# Reshaping a nanobody against a Micromonosporaceae membrane protein

The surface this nanobody covered was built mainly from two helical stretches of a putative membrane protein from Micromonosporaceae. Alanine, valine and leucine side chains formed a nonpolar patch there, accompanied by acidic residues, arginines and a histidine.

Target sequence: MTFASSVELLVRQISHWTPARWRGHADAVRALVQVLADAGADAEGLPRRGVPTLPDTALADQVRVLAADLMAAHPPPDVLERVEADVTALRHALRDS

Starting nanobody (VHH, 117 residues): QVQLQESGGGLVQPGGSLRLSCAASGSISGVRAMGWYRQAPGKQREPVAISFATGLLLYAEPVKGRFTISRDNAQNKVYLQMNSLKPEDTAVYYCWLDEKGSDDGSWGQGTQVTVSS

The two are predicted to dock like this:
């Protein structure tokens, strides 16, 4: 599965969550947002910076934008593979049971 | 095909500690996420702690501050140190490995943890 496809599945999974669904899960998605931002900064040779905290409802858009920025930065293939693995693992962990 | 073997489960009194270990063997492609899920009787399997491929650590809210995941990438092992155990932690604990090309990943057979007086 490509990085873009994995990200799209995550974004679709979380885009319509209610506030109740975000409770207990928002921190995990915020952590991924920071991973995406860090990988993008590294790929561009820029210092890592904390991503501003926005409401939970903005998290899906933050994932989409930062993933697109990462791809445009042309990161090393092994970096992209590891970030894709994080996206996949997070999708797995967020499945309601 | 990847095989996962858990160890370290058992019976412990409330407030006690256990350390779970999991070794992965077989064809492992790159650094992938590894971690622990648990399933209590009558409940669905839920994540407990995950060591992500980038080094990110994720803990379920009920275990934060009590459980610590650690990882030895050279040996493809993951550990779960469980402190201040409560009866609510009673479950079968499963090692999980994200496998490239698999939506469900690989699972160990599970190790029973029972917290009871």
């Amino acid at each position: 599965m490509t990085f873009a496809s994995s990200v799209e599945l995550l974004v679709r999974q979380i885009s319509h969550w209610t506030p109740a669904r975000w409770r207990g899960h928002a921190d995990a998605v915020r952590a991924l947002v920071q991973v995406l931002a860090d990988a993008g900064a590294d790929a561009e040779g820029l210092p890592r910076r904390g991503v501003p905290t926005l409401p939970d409802t903005a998290l899906a858009d933050q994932v989409r934008v930062l993933a697109a920025d990462l791809m445009a930065a042309h990161p090393p293939p092994d970096v992209l593979e590891r970030v894709e693995a994080d996206v996949t693992a997070l999708r797995h962990a967020l499945r309601d049971s | 095909q990847v095989q996962l073997q858990e160890s370290g489960g058992g019976l412990v009194q409330p407030g006690g500690s256990l350390r779970l270990s999991c070794a992965a063997s077989g064809s492992i492609s790159g650094v992938r996420a590894m971690g622990w899920y648990r399933q209590a009787p009558g409940k669905q399997r839920e994540p407990v702690a995950i060591s992500f491929a980038t080094g990110l650590l994720l803990y379920a809210e009920p275990v934060k501050g009590r459980f610590t995941i650690s990882r030895d990438n050279a040996q493809n092992k993951v550990y779960l140190q469980m402190n201040s155990l409560k009866p609510e932690d009673t479950a079968v604990y499963y090692c999980w490995l994200d496998e490239k090309g698999s939506d469900d990943g690989s699972w160990g057979q599970g190790t029973q943890v029972t917290v009871s007086s």

Every structure and binding outcome described here was computed, not measured. Residues are numbered sequentially along each chain, not by an antibody scheme.

In the starting model, the binder's CDR2 loop lay across both helices, with F52, A53 and T54 gathered around target D86. CDR3 reached target H92 and R95, and the binder's framework residue K64 formed a salt bridge with target D27. Each variant was made from, and compared with, the best design so far, called the current lead. All replacements were in the binder.

## I50→P, L58→V and K100→D

The binder with I50→P, L58→V and K100→D was predicted to fall far short of the starting design. L58 had rested on target A28, K100 had paired with target E81, and I50 had grazed target A93. The variant could not be placed reliably. Proline may have distorted the backbone, or aspartate may have repelled E81.

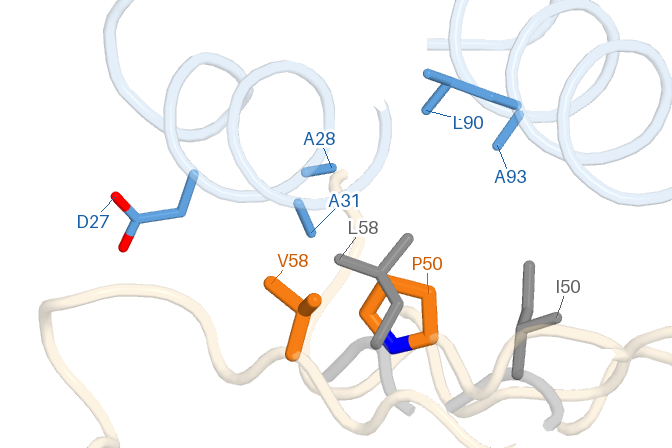
L58→V and I50→P near target D27, A28, A31, L90 and A93, with old side chains in gray, new ones in orange and target residues in blue. Dashes in these pictures mark polar contacts in a single prediction; the text follows the consensus of the predictions, so the two can differ.

## D103→R

For D103→R, the computed call was better binding. The backbone at 103 kept its hydrogen bond to target R95 and added one to H92. Elsewhere, binder W96 gained packing against target A93, and binder W107 against target D96. Since arginine bonded through its backbone, the benefit may have come from how the loop settled. This variant became the current lead.

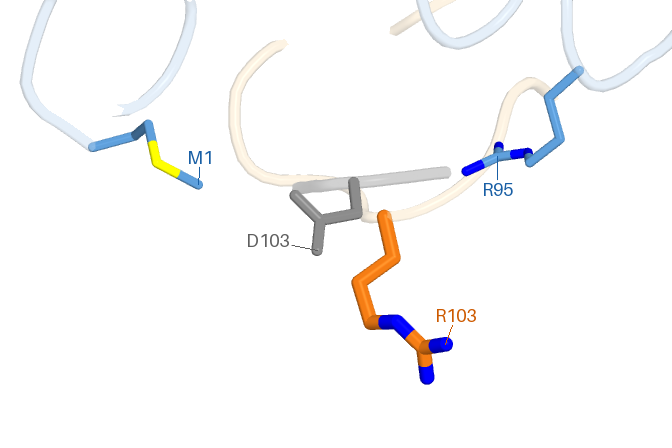
D103→R with target M1 and R95.

## R32→L, T54→L and R103→N

When binding was modelled for R32→L, T54→L and R103→N, the result was a large loss, with no dependable pose. In the lead, R32 lay against target A85 and T88, T54 hydrogen-bonded to target D86, and R103 to target H92 and R95. Leucine lacks threonine's hydroxyl, one possible cause among the three changes.

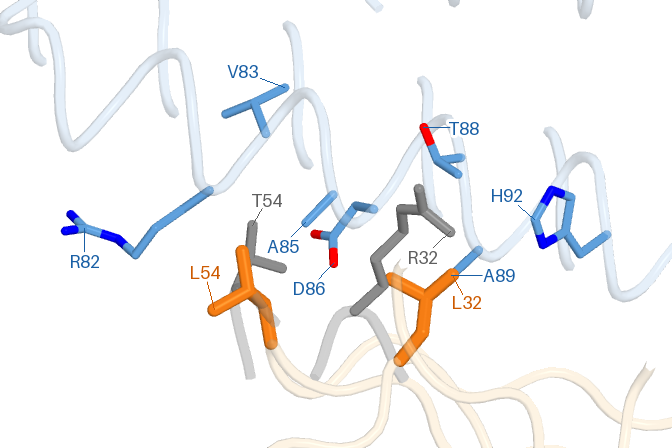
T54→L and R32→L with target R82, V83, A85, D86 and T88.

## I50→D

The I50→D change seemed to hurt predicted binding badly. Isoleucine had only brushed target A93, and aspartate made no lasting contact. Binder Y37, however, lost its hydrogen bond to the backbone of target A93, while binder F52 and A53 came away from target L90 and R82, respectively. I50 may therefore have supported the residues that met the target directly.

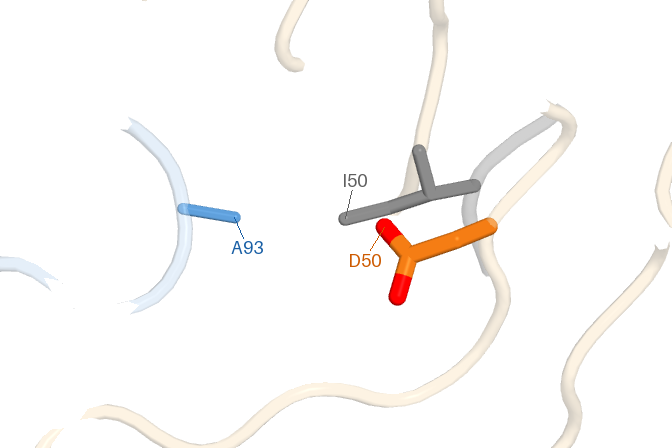
I50→D beside target A93.

## T54→G

Carrying T54→G, the binder was predicted to bind far worse than the current lead. Threonine had nestled among target V35, R82, V83 and D86, bonding to D86 through both side chain and backbone. Glycine kept only the backbone bond. Binder A53 also lost its hold on target R82 and D86, as did binder W107 on target D96. Threonine probably suited this site because it offers a methyl group for packing and a hydroxyl for the carboxylate.

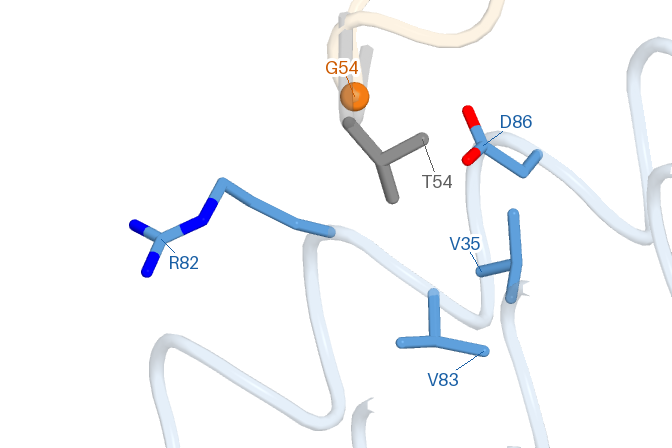
T54→G among target V35, R82, V83 and D86.

## L56→I, W96→E and D104→H

With L56→I, W96→E and D104→H, the binder greatly underperformed the current lead in the prediction and found no convincing placement. L56 had touched target A31 and V35, W96 had engaged target H92, A93 and D96, and D104 had paired with target R95. Trading a broad ring for a negative charge near D96 was a plausible liability, though it was not tested alone.

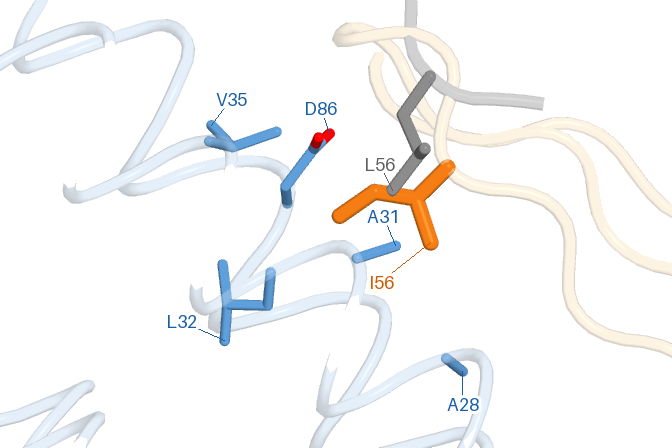
L56→I with target A28, A31, L32, V35 and D86.

## R32→H

R32→H drew a computed verdict of much worse. Arginine had stretched along target A85 and T88, whereas histidine left the whole pose uncertain. A short, rigid ring may be unable to follow the helix as a long, flexible side chain can.

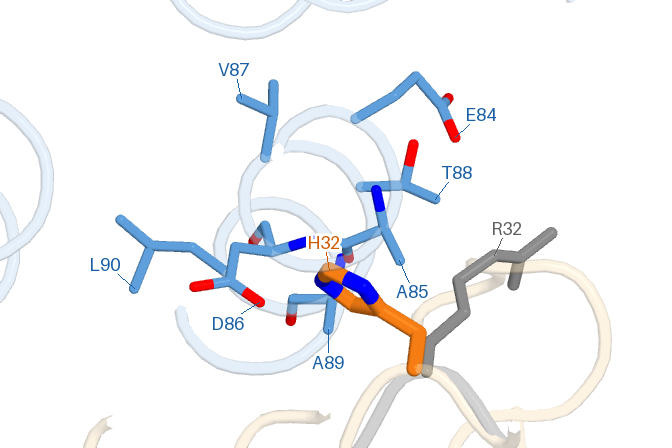
R32→H laid onto the earlier design's pose, near target E84, A85 and T88.

## D104→Y

Modelled binding for D104→Y came out about level with the current lead, and the replacement was not kept. Aspartate's salt bridge to target R95 gave way to a glancing touch from tyrosine, suggesting that this charge pair was dispensable.

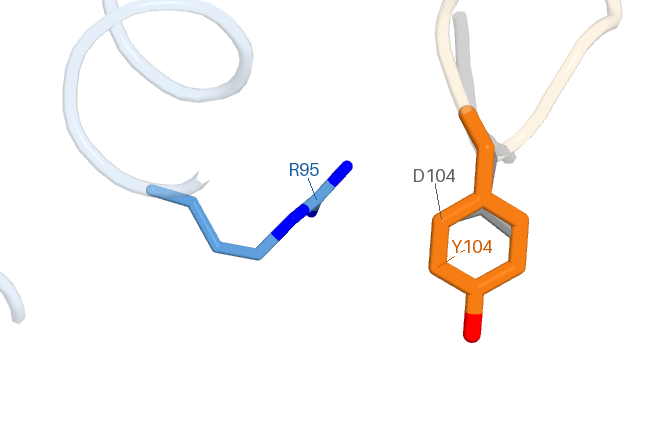
D104→Y beside target R95.

## F52→R and A53→Y

Together, F52→R and A53→Y appeared to do great harm to predicted binding. F52 had covered target D86, A89 and L90, with A53 tucked against target R82. No trustworthy pose remained. Either a charge on that largely nonpolar patch or a bulky ring in alanine's place could have been responsible.

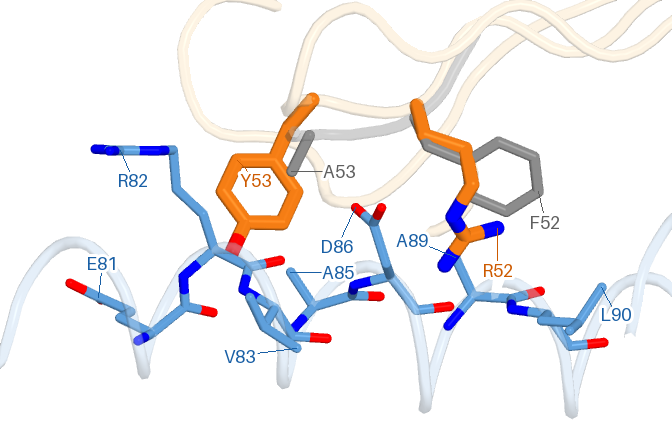
F52→R and A53→Y overlaid on the earlier design's pose, with target R82, D86, A89 and L90.

## R103→Y

Carrying R103→Y, the binder was expected to bind far more weakly than the current lead. The backbone bond to target R95 survived, but the one to H92 did not. Binder W96 lost its packing against target H92 and A93, and binder W107 against target D96. Position 103 again seemed to influence how these tryptophans sat.

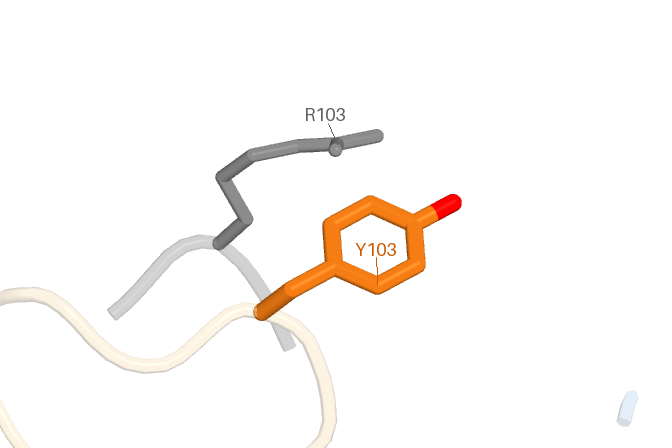
R103→Y, with no target residue close enough to be drawn.

## I50→T

The binder with I50→T trailed the current lead by a wide predicted margin and could not be positioned with confidence. Isoleucine's faint contact with target A93 did not explain this. Threonine is also branched, but smaller and more polar, so nonpolar bulk may have mattered within the binder itself.

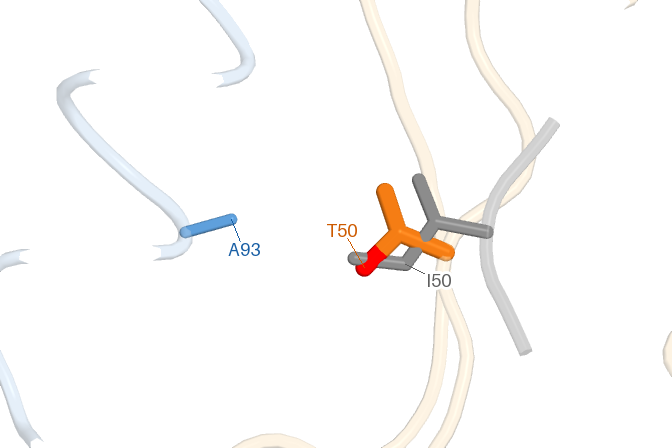
I50→T beside target A93.

## R32→F, W96→V and R103→Y

For R32→F, W96→V and R103→Y, the predicted call was far worse, with no settled pose. The original residues had contacted a run of target helix from A85 to D96. R103→Y had already been damaging alone, so this variant revealed little about the other two replacements.

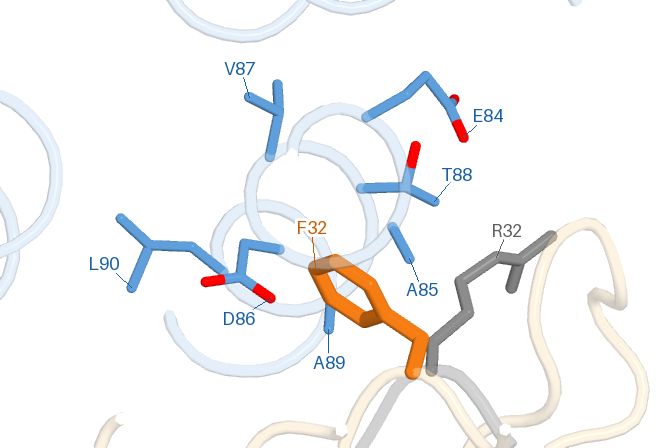
R32→F superimposed on the earlier design's pose, near target A85, T88 and A89.

## L56→M

Examined for computed binding, L56→M showed rough parity with the current lead and was not adopted. Methionine retained leucine's contacts with target A31 and V35 and also reached target L32. Binder Y37 switched its hydrogen bond from target A93 to H92, and binder P47 gained packing on target A93. Meanwhile, binder R32 and W96 slipped off target T88 and A93, respectively. These gains and losses may have cancelled.

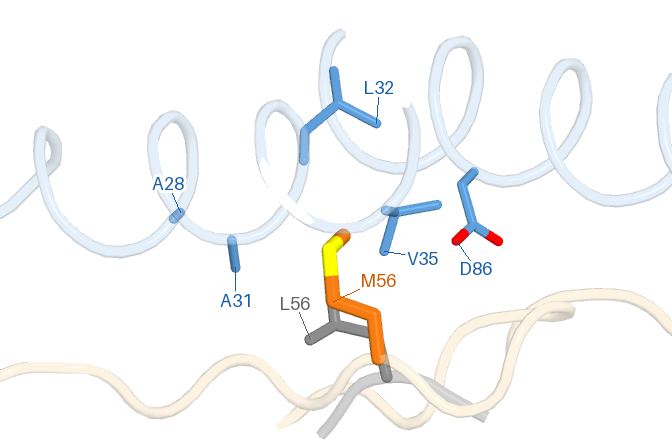
L56→M with target A31, L32 and V35.

## F52→L, L56→F and W96→L

The combination of F52→L, L56→F and W96→L seemed to hurt severely in the model, leaving no credible pose. It removed the rings that had lain against target A89 and L90 and against H92 and A93, and added one where L56 had met target A31 and V35. All three positions stayed hydrophobic, so shape probably mattered too.

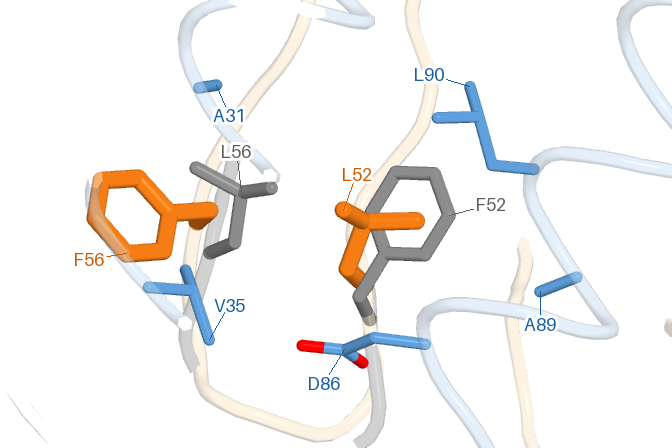
F52→L and L56→F with target A31, V35, D86, A89 and L90.

## I50→P and S102→R

Carrying I50→P and S102→R, the binder was predicted to bind much worse, and its placement was unresolved. I50 and S102 had only skimmed target A93 and H92, respectively. The loss fitted the earlier sensitivity of position 50, although arginine could have contributed.

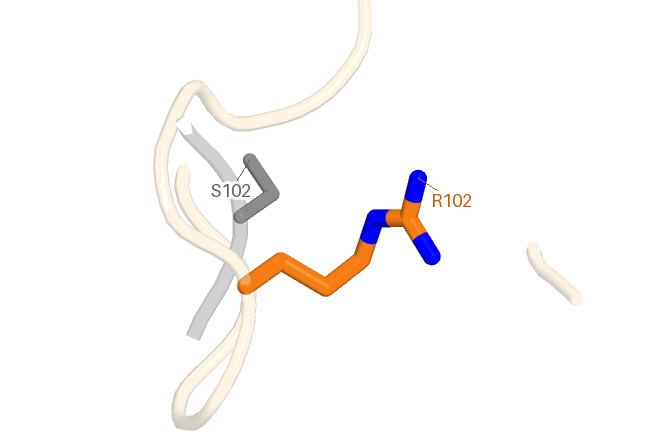
S102→R, with no target residue near enough to appear.

## L58→T and D104→E

The binder with L58→T and D104→E was predicted to outbind the current lead, and both replacements were carried forward. Threonine rested on target A28 as leucine had. Glutamate gave up the salt bridge to target R95 and only grazed H92 and R95. These contacts did not explain the gain, and neither replacement could be credited alone.

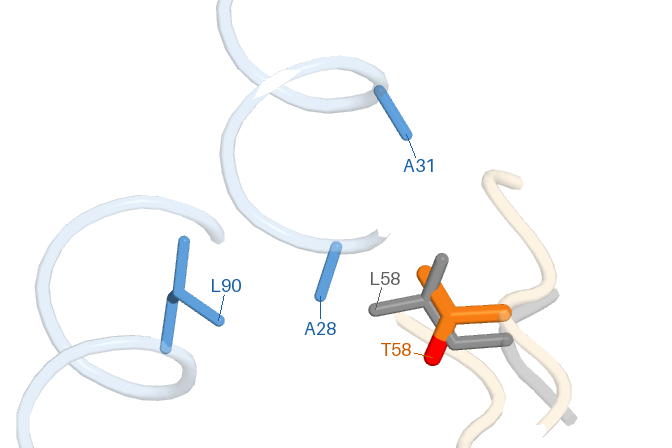
L58→T with target A28, A31 and L90.

## L56→M, R103→D and G105→A

On L56→M, R103→D and G105→A, the computed verdict was better, and all three entered the current lead. Methionine added target L32 and D86 to leucine's contacts with A31 and V35. The restored D103 kept the backbone bond to target R95 but lost the one to H92. A105 lightly touched target R95 and D96, where glycine had brushed only D96.

Methionine's longer reach may have helped, yet it had made no clear difference alone, and arginine had previously beaten aspartate at 103. The value of these residues may have depended on their neighbors, which now included T58, E104 and A105 in the binder.

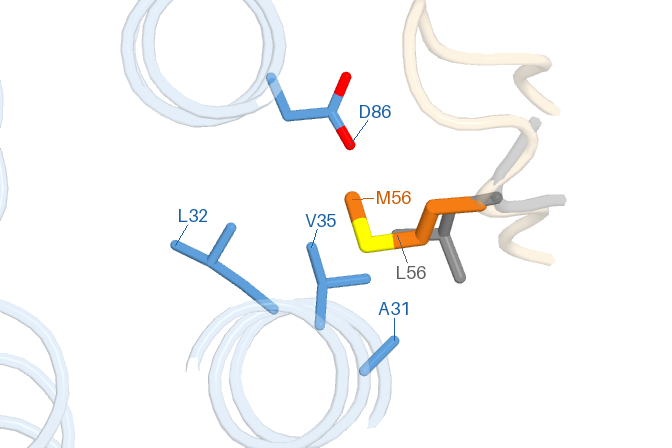
L56→M with target A31, L32, V35 and D86.

## R32→K and T54→P

Binding computed for R32→K and T54→P showed a steep loss against the current lead, and no reliable pose emerged. Lysine preserved the charge of R32, which had lain on target A85 and T88. Proline, however, has neither the hydroxyl nor the backbone NH that T54 could offer target D86, making it the likelier culprit.

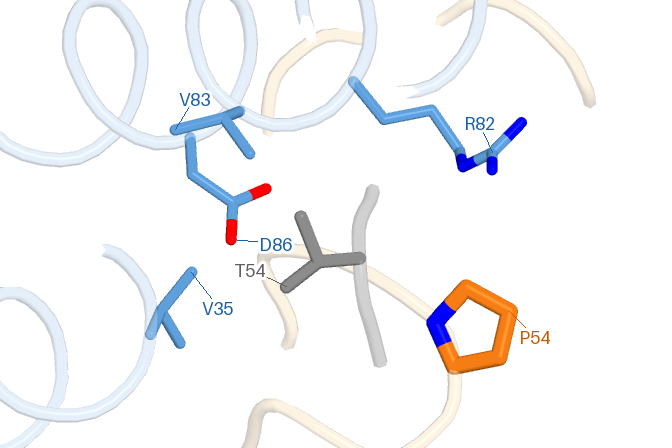
T54→P laid onto the earlier design's pose, with target V35, R82, V83 and D86.

## A53→S, T58→W and D98→P

The A53→S, T58→W and D98→P changes seemed to weaken predicted binding sharply. Serine traded alanine's packing on target R82 for hydrogen bonds to that residue's backbone and to D86, and tryptophan still met target A28. Proline kept D98's contact with target A89 but lost its packing and hydrogen bond with H92.

The whole binder shifted, pulling its R32 off target A85 and T88 and bringing its Y37 and P47 into new interactions with target D96. The added hydrogen bonds apparently did not make up for the disturbed fit.

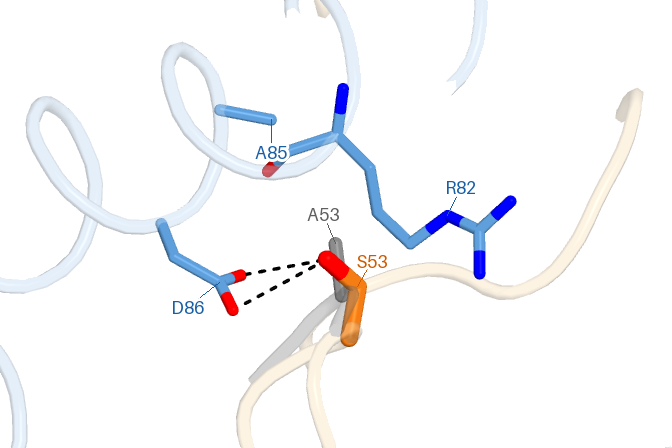
A53→S with target R82, A85 and D86.

## The final design

The best design was the one produced by L56→M, R103→D and G105→A. With position 103 back to aspartate, it differed from the start by L56→M, L58→T, D104→E and G105→A. Its predicted binding was far better than the starting nanobody's, and its interface was modelled with confidence.

Final sequence: QVQLQESGGGLVQPGGSLRLSCAASGSISGVRAMGWYRQAPGKQREPVAISFATGMLTYAEPVKGRFTISRDNAQNKVYLQMNSLKPEDTAVYYCWLDEKGSDEASWGQGTQVTVSS

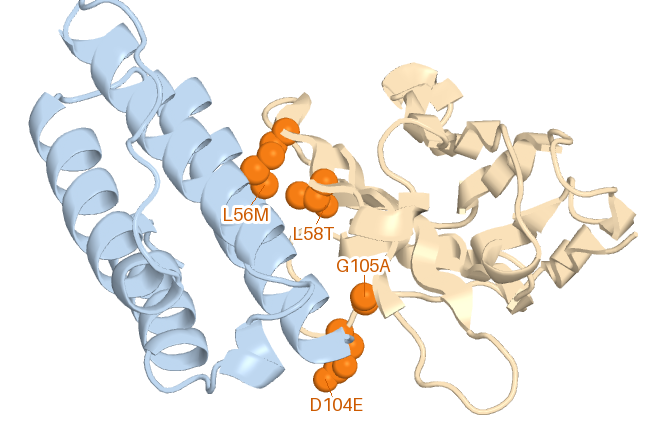
The final complex, with the target in pale blue, the binder in pale orange and side chains that differ from the start as orange spheres.

## What this target wants from a binder

The predictions favored a CDR2 fitted closely around target D86. The clearest requirement was threonine at binder position 54, which combined packing with hydrogen bonds. Every lead also kept an aromatic F52 over target A89 and L90 and a small A53, although these were only changed in combinations. Leucine or methionine at 56 suited target A31 and V35, and leucine or threonine at 58 suited target A28.

Along the target's final helix, the models favored the binder's long R32 against A85 and T88. Binder W96 and D98 supplied a broad ring and a hydrogen-bonding carboxylate at target H92, though neither was tested alone, and the framework's Y37 and W107 covered target D96. Binder positions 103 to 105 allowed some variation, and a salt bridge from 104 to target R95 appeared unnecessary.

The predictions argued against glycine at binder position 54, histidine at 32, tyrosine at 103 and polar residues at 50, and every variant that introduced a proline fared much worse. They favored keeping isoleucine at 50, even though it scarcely touched the target.